Designing a minibinder against the Mu-like prophage protein Com

The site on Com, a Mu-like prophage protein from Bacillota, poses a mixed chemical problem. It consists mostly of strands, where greasy methionine, valine and isoleucine side chains lie among lysines, an arginine and polar backbone groups. A binder has to cover the nonpolar surface without stranding a charge or a hydrogen-bonding group. All structures and outcomes here are computed, and none has been checked by experiment.

Target: MNKERTELNKGNVIEIRCKKCNKLMMEYFVCGDDSAVALQNIGIKCDRCKRVMMLKKYSEGMMKEHSENGTFRI

Starting binder, 76 residues: GKSPTYYVFIQYDRKSGKYLVIFGEAYEEEDYENMPEEVYNTLEEAEAAVKRIIDEYYREYGVPVEIGNFNYYLNQ

Computed backbone of the complex, before any changes:
Amino acid sequence: MNKERTELNKGNVIEIRCKKCNKLMMEYFVCGDDSAVALQNIGIKCDRCKRVMMLKKYSEGMMKEHSENGTFRI
Amino acid sequence: GKSPTYYVFIQYDRKSGKYLVIFGEAYEEEDYENMPEEVYNTLEEAEAAVKRIIDEYYREYGVPVEIGNFNYYLNQ
């Protein structure tokens, strides 16, 4: 990952990546409201790890709190 | 632990152009490997499979199946 993509992630995008293989699965565009519902009732399969995850409800604030350098790993 | 929820959802894979129908038993915040999957060329076929899977679970096991929101997988 180059520096420009990392810097873009810090301000307006949270990358949602697989915690096992780091593959980019989704991008969430930050709206600036911590209480906004960011993900609701989303199923995701990582095509490399074959893991399936069910994301019931995450607010923008929750994703920011658990993110590192603009990346939320699941 | 909580009681499981039975899910079905469609995931579009932009790289292959295929529609994955992924279904089965799930718990919030847990990972599943090798969860049942069916692959279709069109959304119409995938949607028909979702209906069939919901009907099968209800008739065979008496359980409802929750439909997840449609998602675009960004894997490029």

Each variant is made from the best design so far and compared with it.

1. With F9V, D31E and E66M, the predicted effect is strongly negative. In the starting binder, Phe9 rests on target Gly43, Ile44 and Val52, Asp31 forms salt bridges with target Lys19 and Arg51, and Glu66 engages target Asn41 and Lys56. The variant has no reliable pose. Lost bulk, a longer acid or a missing charge could each be responsible.

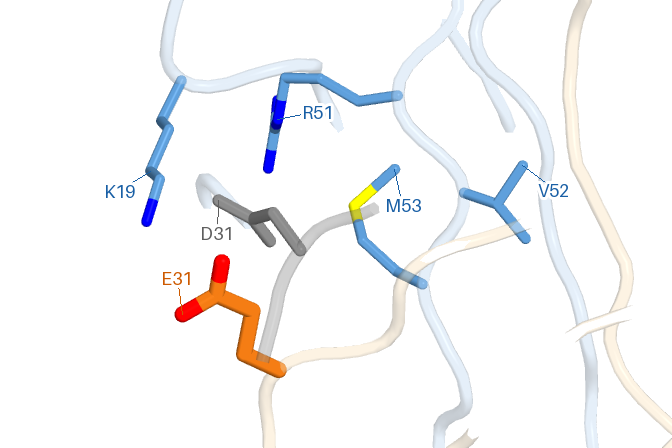
D31E near target Lys19, Arg51, Val52 and Met53, overlaid on the earlier pose, with the old side chain gray, the new one orange and target residues blue. Here and below, any dashes link polar atoms that lie close in one sampled model; the text follows the consensus of the predictions, so the two can differ.

2. The pair I22Q and E66D underperforms badly in silico. The binder's strand residue Ile22 lies against target Lys45 and Val52, so glutamine brings a polar amide to a greasy contact. Aspartate at 66 keeps the charge but may fall short of its partners. With no dependable placement, both explanations are inferences.

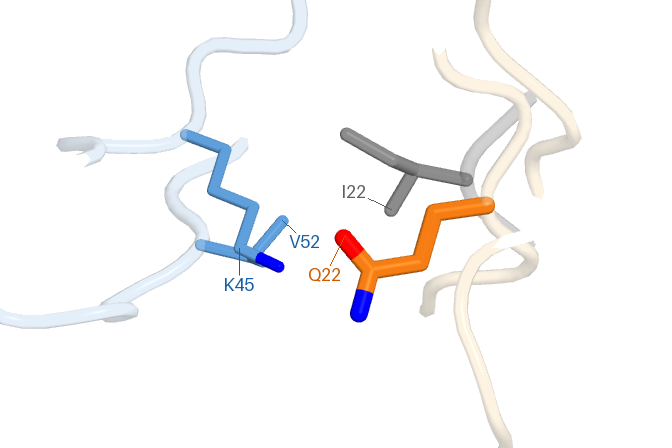
I22Q beside target Lys45 and Val52, superposed on the earlier pose.

3. Combining D31K, M35N and L74K is computed to be unfavorable, and the binder's position becomes uncertain. Lysine at 31 would face the positive target Lys19 and Arg51. The other substitutions replace nonpolar contacts, from binder Met35 to target Val52 and from binder Leu74 to target Glu27.

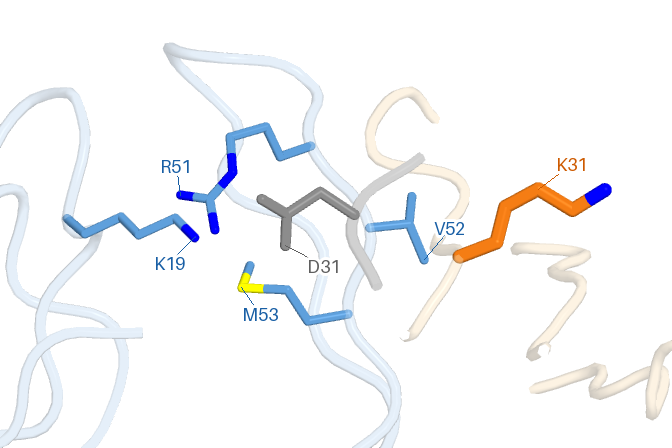
D31K overlaid on the earlier pose, with target Lys19, Arg51, Val52 and Met53.

4. The variant with D31I and L74V scores below the starting design. Isoleucine cannot make the salt bridges of binder Asp31. Valine could keep the backbone hydrogen bond from binder position 74 to target Met25, but has less reach toward target Glu27. No trustworthy pose emerges to show which matters.

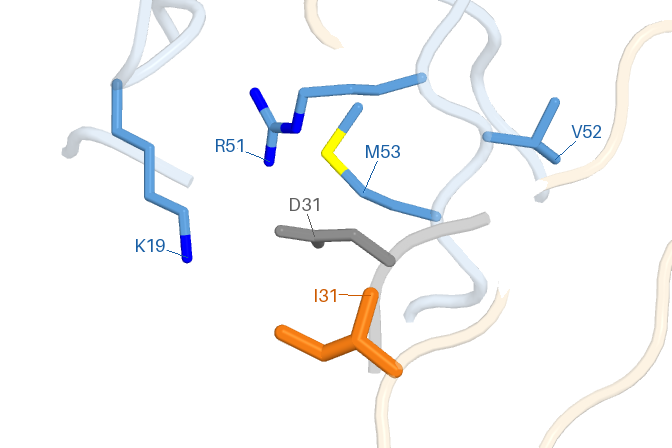
D31I among target Lys19, Arg51, Val52 and Met53, placed on the earlier pose.

5. E29R with Y32S comes out behind in the prediction, without a settled pose. Binder Glu29 only grazes target Met54 and Tyr58, and binder Tyr32 bonds to target Val52 through the backbone, as serine also could. The old contacts therefore offer little explanation.

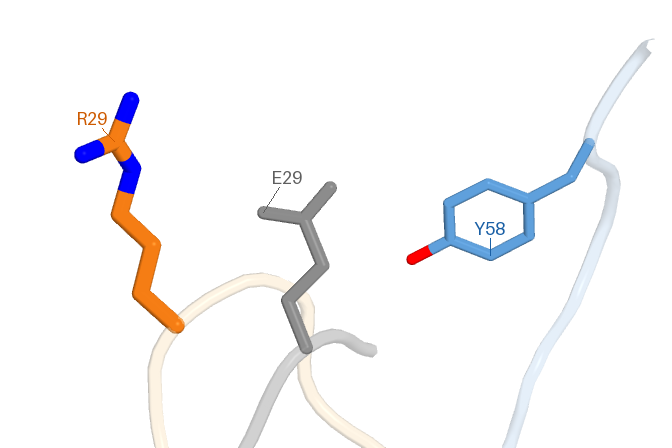
E29R and target Tyr58, with the variant set on the earlier pose.

6. For E28D, Y32F and M35I, the predicted effect is sharply negative. These seemingly conservative substitutions share one binder loop, where Glu28 leans on target Lys56 while Tyr32 and Met35 meet target Val52. A shorter acid, a missing hydroxyl or a branched side chain might disturb that loop, but the modelled complex is too uncertain to say.

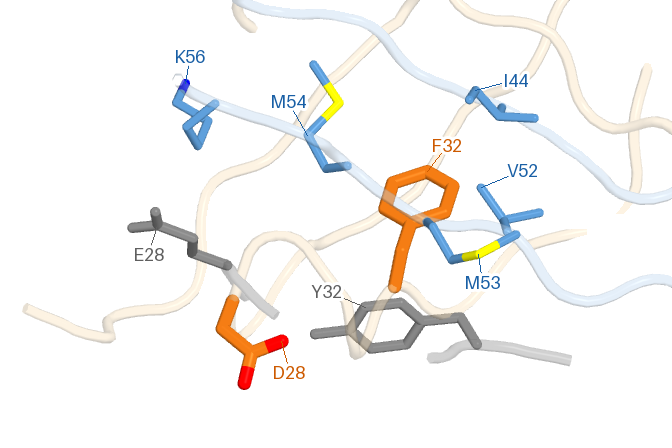
Y32F and E28D on the earlier pose, near target Ile44, Val52, Met53, Met54 and Lys56.

7. E33M plus N71S underperforms in silico and cannot be placed with confidence. Methionine gives up the salt bridge from binder Glu33 to target Lys20. Serine may be too short to keep the hydrogen bond from binder Asn71 to the backbone of target Gly43.

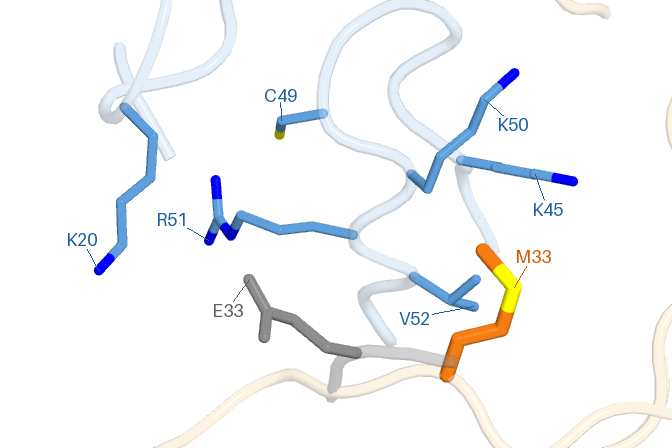
E33M with target Lys20, Lys45, Cys49, Lys50, Arg51 and Val52.

8. Together, M35F, Y72I and L74W score far below the starting design. Binder Met35 and Leu74 already contact target Val52 and Glu27, respectively, while binder Tyr72 just brushes target Met25. Rigid rings at 35 and 74 may fit poorly, although there is no credible pose to demonstrate a clash.

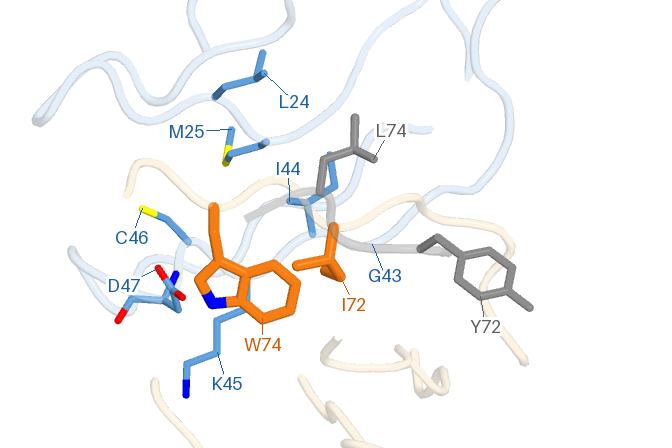
L74W and Y72I superposed on the earlier pose, beside target Leu24, Met25 and the stretch from Gly43 to Asp47.

9. D31P with N69R is computed to be unfavorable and leaves the docking unresolved. Proline removes the acid facing target Lys19 and Arg51 and constrains the binder's loop. Arginine replaces binder Asn69, which hydrogen-bonds to the backbone of target Gln40 and Asn41. Either could account for the decline.

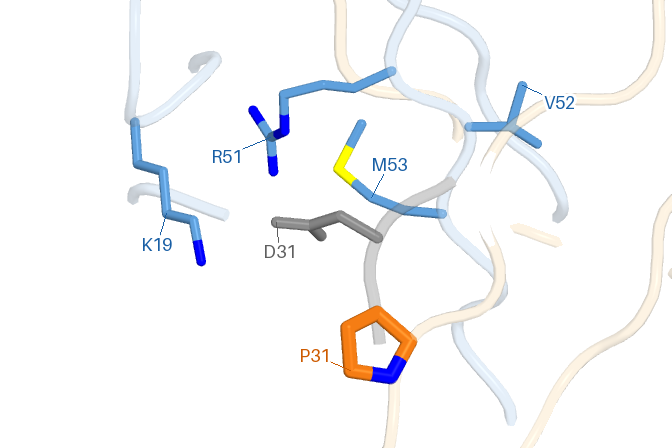
D31P near target Lys19, Arg51, Val52 and Met53, shown on the earlier pose.

10. The set Y7K, E28K and L74F comes out far behind in the prediction. Binder Tyr7 covers target Met54, and binder Glu28 adjoins target Lys56, so two new lysines could sacrifice packing and add repulsion. Phenylalanine also enlarges the side chain next to target Glu27. No clear pose is found.

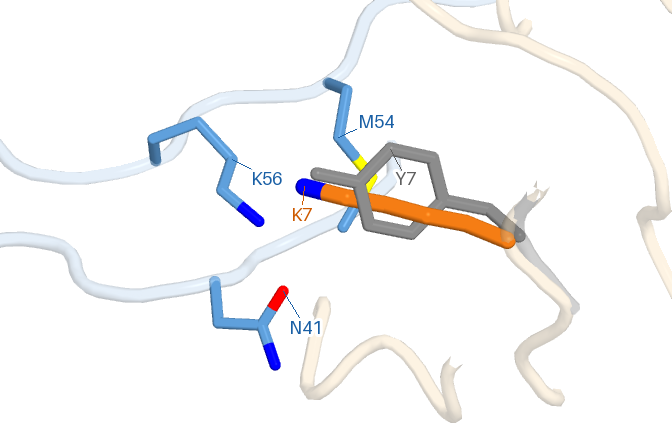
Y7K overlaid on the earlier pose, with target Asn41, Met54 and Lys56.

11. With Y7T, Q11Y and E66M, the predicted effect is negative and the binding geometry uncertain. Threonine offers target Met54 less surface, and tyrosine replaces the binder amide that bonds to the backbone of target Lys45. Methionine cannot reproduce the polar contacts of binder Glu66. The starting design remains the best so far.

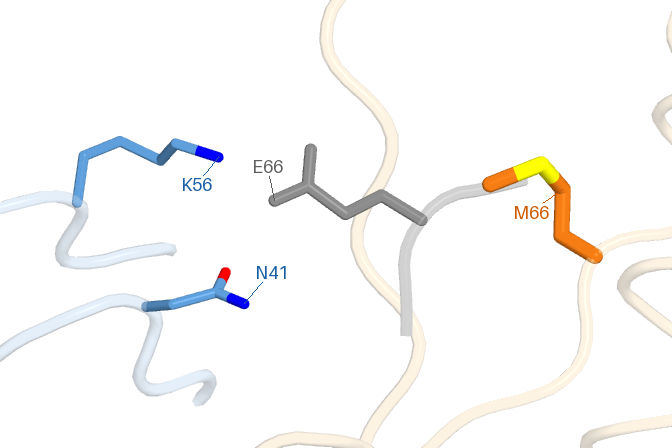
E66M beside target Asn41 and Lys56, placed on the earlier pose.

12. E28W with E29D outperforms the starting design by a wide margin in silico. Where binder Glu28 met only target Lys56, Trp28 spreads over target Asn41, Met54, Leu55 and Lys56. Binder Asp29 turns a glancing contact into a backbone hydrogen bond with target Met54 and another hydrogen bond to target Tyr58.

Nearby, binder Thr5 reaches target Met54, and binder Tyr7 gains hydrogen bonds to target Asn41 and the Gly43 backbone. Binder Glu66 loses its salt bridge, and binder Asn69 stops packing against target Asn41. The broad ring and short acid plausibly seat the loop more closely, though their contributions cannot be separated. Both are carried forward.

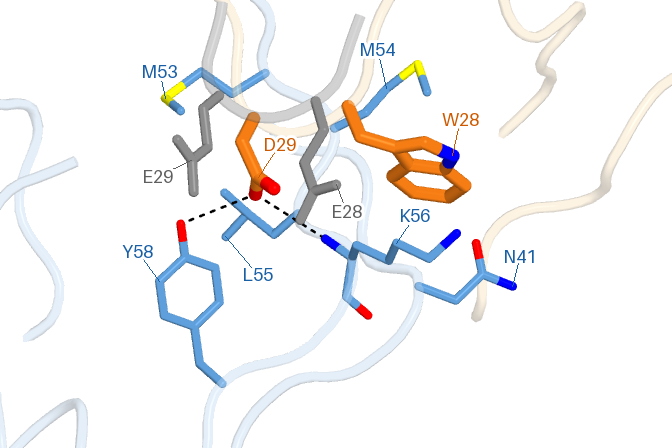
E29D and E28W with target Asn41, Met53, Met54, Leu55, Lys56 and Tyr58.

13. F9W and E66K are computed to be highly unfavorable, with no convincing pose. Tryptophan may be too large for the place binder Phe9 occupies over target Gly43, Ile44 and Val52. Binder Glu66 makes only marginal contact with target Asn41 at this stage, but reversing its charge near a lysine-rich surface could still matter.

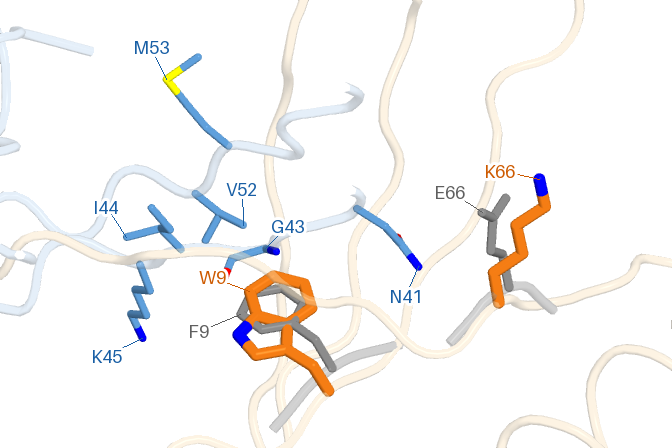
F9W and E66K on the earlier pose, with target Asn41, Gly43, Ile44, Lys45, Val52 and Met53.

14. The combination A26G, I54A and Q76M scores above the best design so far. Glycine at binder strand position 26 reduces contact with target Met54. Binder positions 54, in the helix, and 76, at the C-terminus, make no persistent target contact before or after. The contacts do not explain the gain, and all three substitutions are kept.

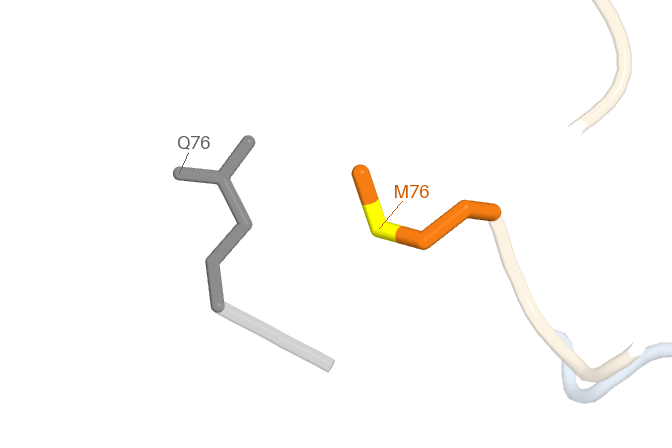
Q76M, with the old binder superposed on the new pose and no target residue near enough to draw.

15. Y61K with N69Q comes out well ahead in the prediction. Binder helix position 61 has no lasting target contact with either residue. Binder Gln69 keeps the backbone pairing with target Asn41 and now packs against it, giving up the hydrogen bond to target Gln40.

Farther along, binder Tyr73 gains packing and a backbone hydrogen bond with target Glu27, and binder Met76 reaches target Lys23. A better-seated tail may explain the improvement, but neither substitution is tested alone. This becomes the best design so far.

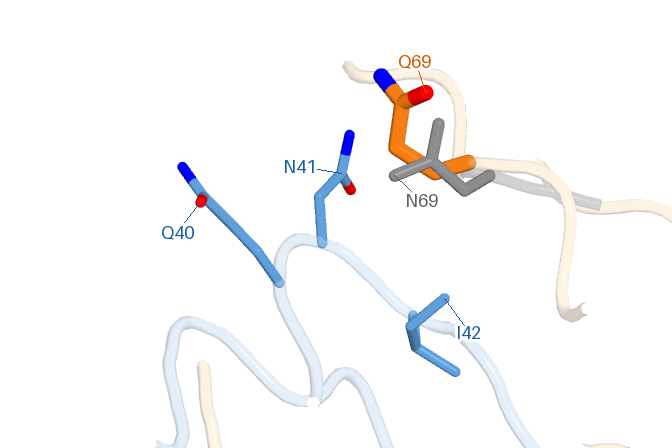
N69Q alongside target Gln40, Asn41 and Ile42.

16. For K15R and Y27F, the predicted effect is negative. Unlike the lysine it replaces, binder Arg15 engages the target, forming a salt bridge with Asp47 but also approaching the positive Lys23. Binder position 27 still only skims target Met54. Binder Tyr73 loses its contacts with target Glu27 and Tyr28, which may outweigh the new ion pair.

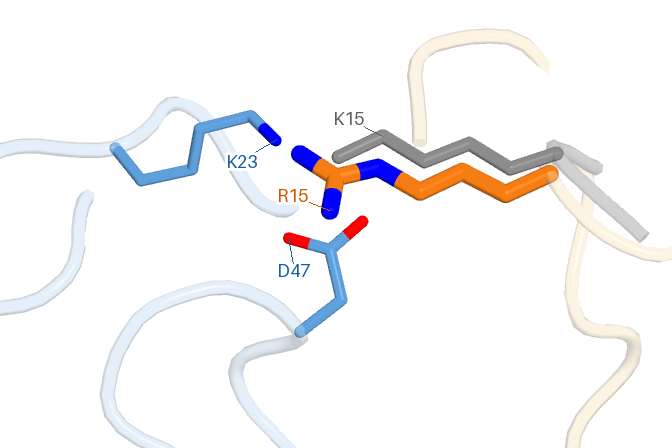
K15R with target Lys23 and Asp47.

17. K15D, E66A and Q69R together underperform in silico. Binder Asp15 brings a negative charge close to target Asp47, and binder Ala66 drops the glutamate's hydrogen bond to target Asn41. Binder Arg69 preserves both backbone pairing and packing with that asparagine, so the cost may lie elsewhere. Binder Tyr73 again loses target Glu27 and Tyr28.

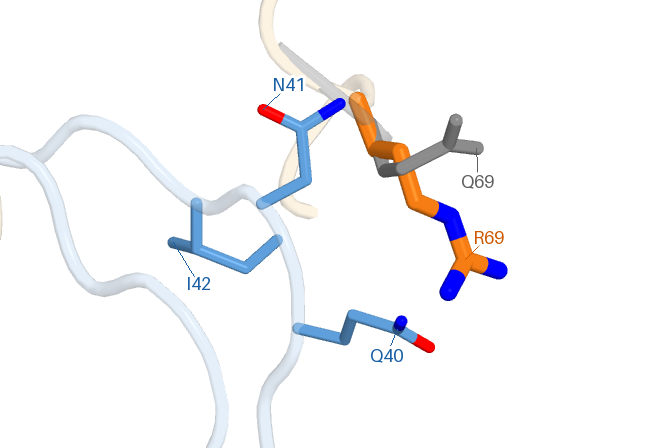
Q69R next to target Gln40, Asn41 and Ile42.

18. E37D with F70Y scores far below the best design so far. Binder Asp37 retains the salt bridge to target Lys45, while binder Tyr70 loses the phenylalanine's faint contact with target Ile42. Binder Gln69 gains a hydrogen bond to the target Gln40 backbone, but three other binder contacts disappear: Asp31 with target Lys19, Glu66 with target Asn41, and Asn71 with target Ile42. Small local changes seem to spread across the interface.

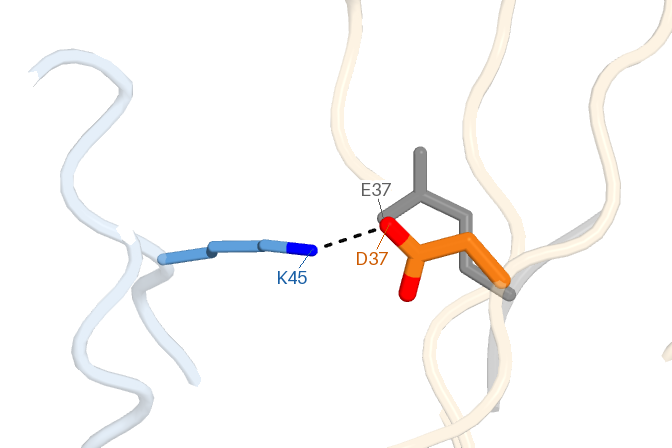
E37D and target Lys45.

The overall best is variant 15, which carries A26G, E28W, E29D, I54A, Y61K, N69Q and Q76M. It is predicted to be far better than the starting design, with a confidently modelled interface.

Final binder: GKSPTYYVFIQYDRKSGKYLVIFGEGYWDEDYENMPEEVYNTLEEAEAAVKRIADEYYREKGVPVEIGQFNYYLNM

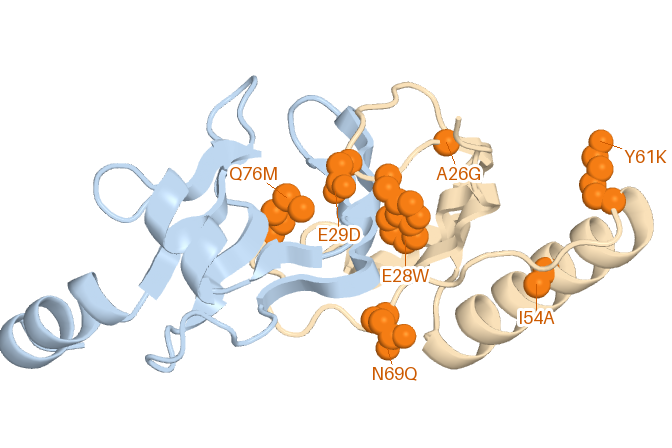
The whole final complex, with the target pale blue, the binder pale orange and side chains that differ from the start as orange spheres.

The predictions favor nonpolar coverage of the target's strands. Binder Phe9, Ile22 and Met35 converge on target Val52, while the aromatic rings of binder Tyr7 and Trp28 cover target Met54. In the binder's tail, Tyr73 lies across target Met26, Glu27, Tyr28 and Leu39, and Met76 covers the patch around target Met25, Ile44 and Cys46.

Around that packing, they favor acids facing the target's positive charges, with binder Asp31 at target Lys19 and Arg51 and binder Glu37 at target Lys45. Polar side chains supply hydrogen bonds from binder Gln11 to the target Lys45 backbone, binder Asp29 to target Tyr58, and binder Tyr7 and Glu66 to target Asn41. Binder positions 29, 32, 69, 73 and 75 pair backbone to backbone with the target, so loop shape probably matters too.

The changes to avoid, as modelled, are replacing binder Asp31 or Glu66, resizing binder Phe9, making the contacts with target Val52 polar, and loosening the hold of binder Tyr73. Every variant changes several residues, so these preferences describe patterns across combinations and leave the effect of any single substitution uncertain.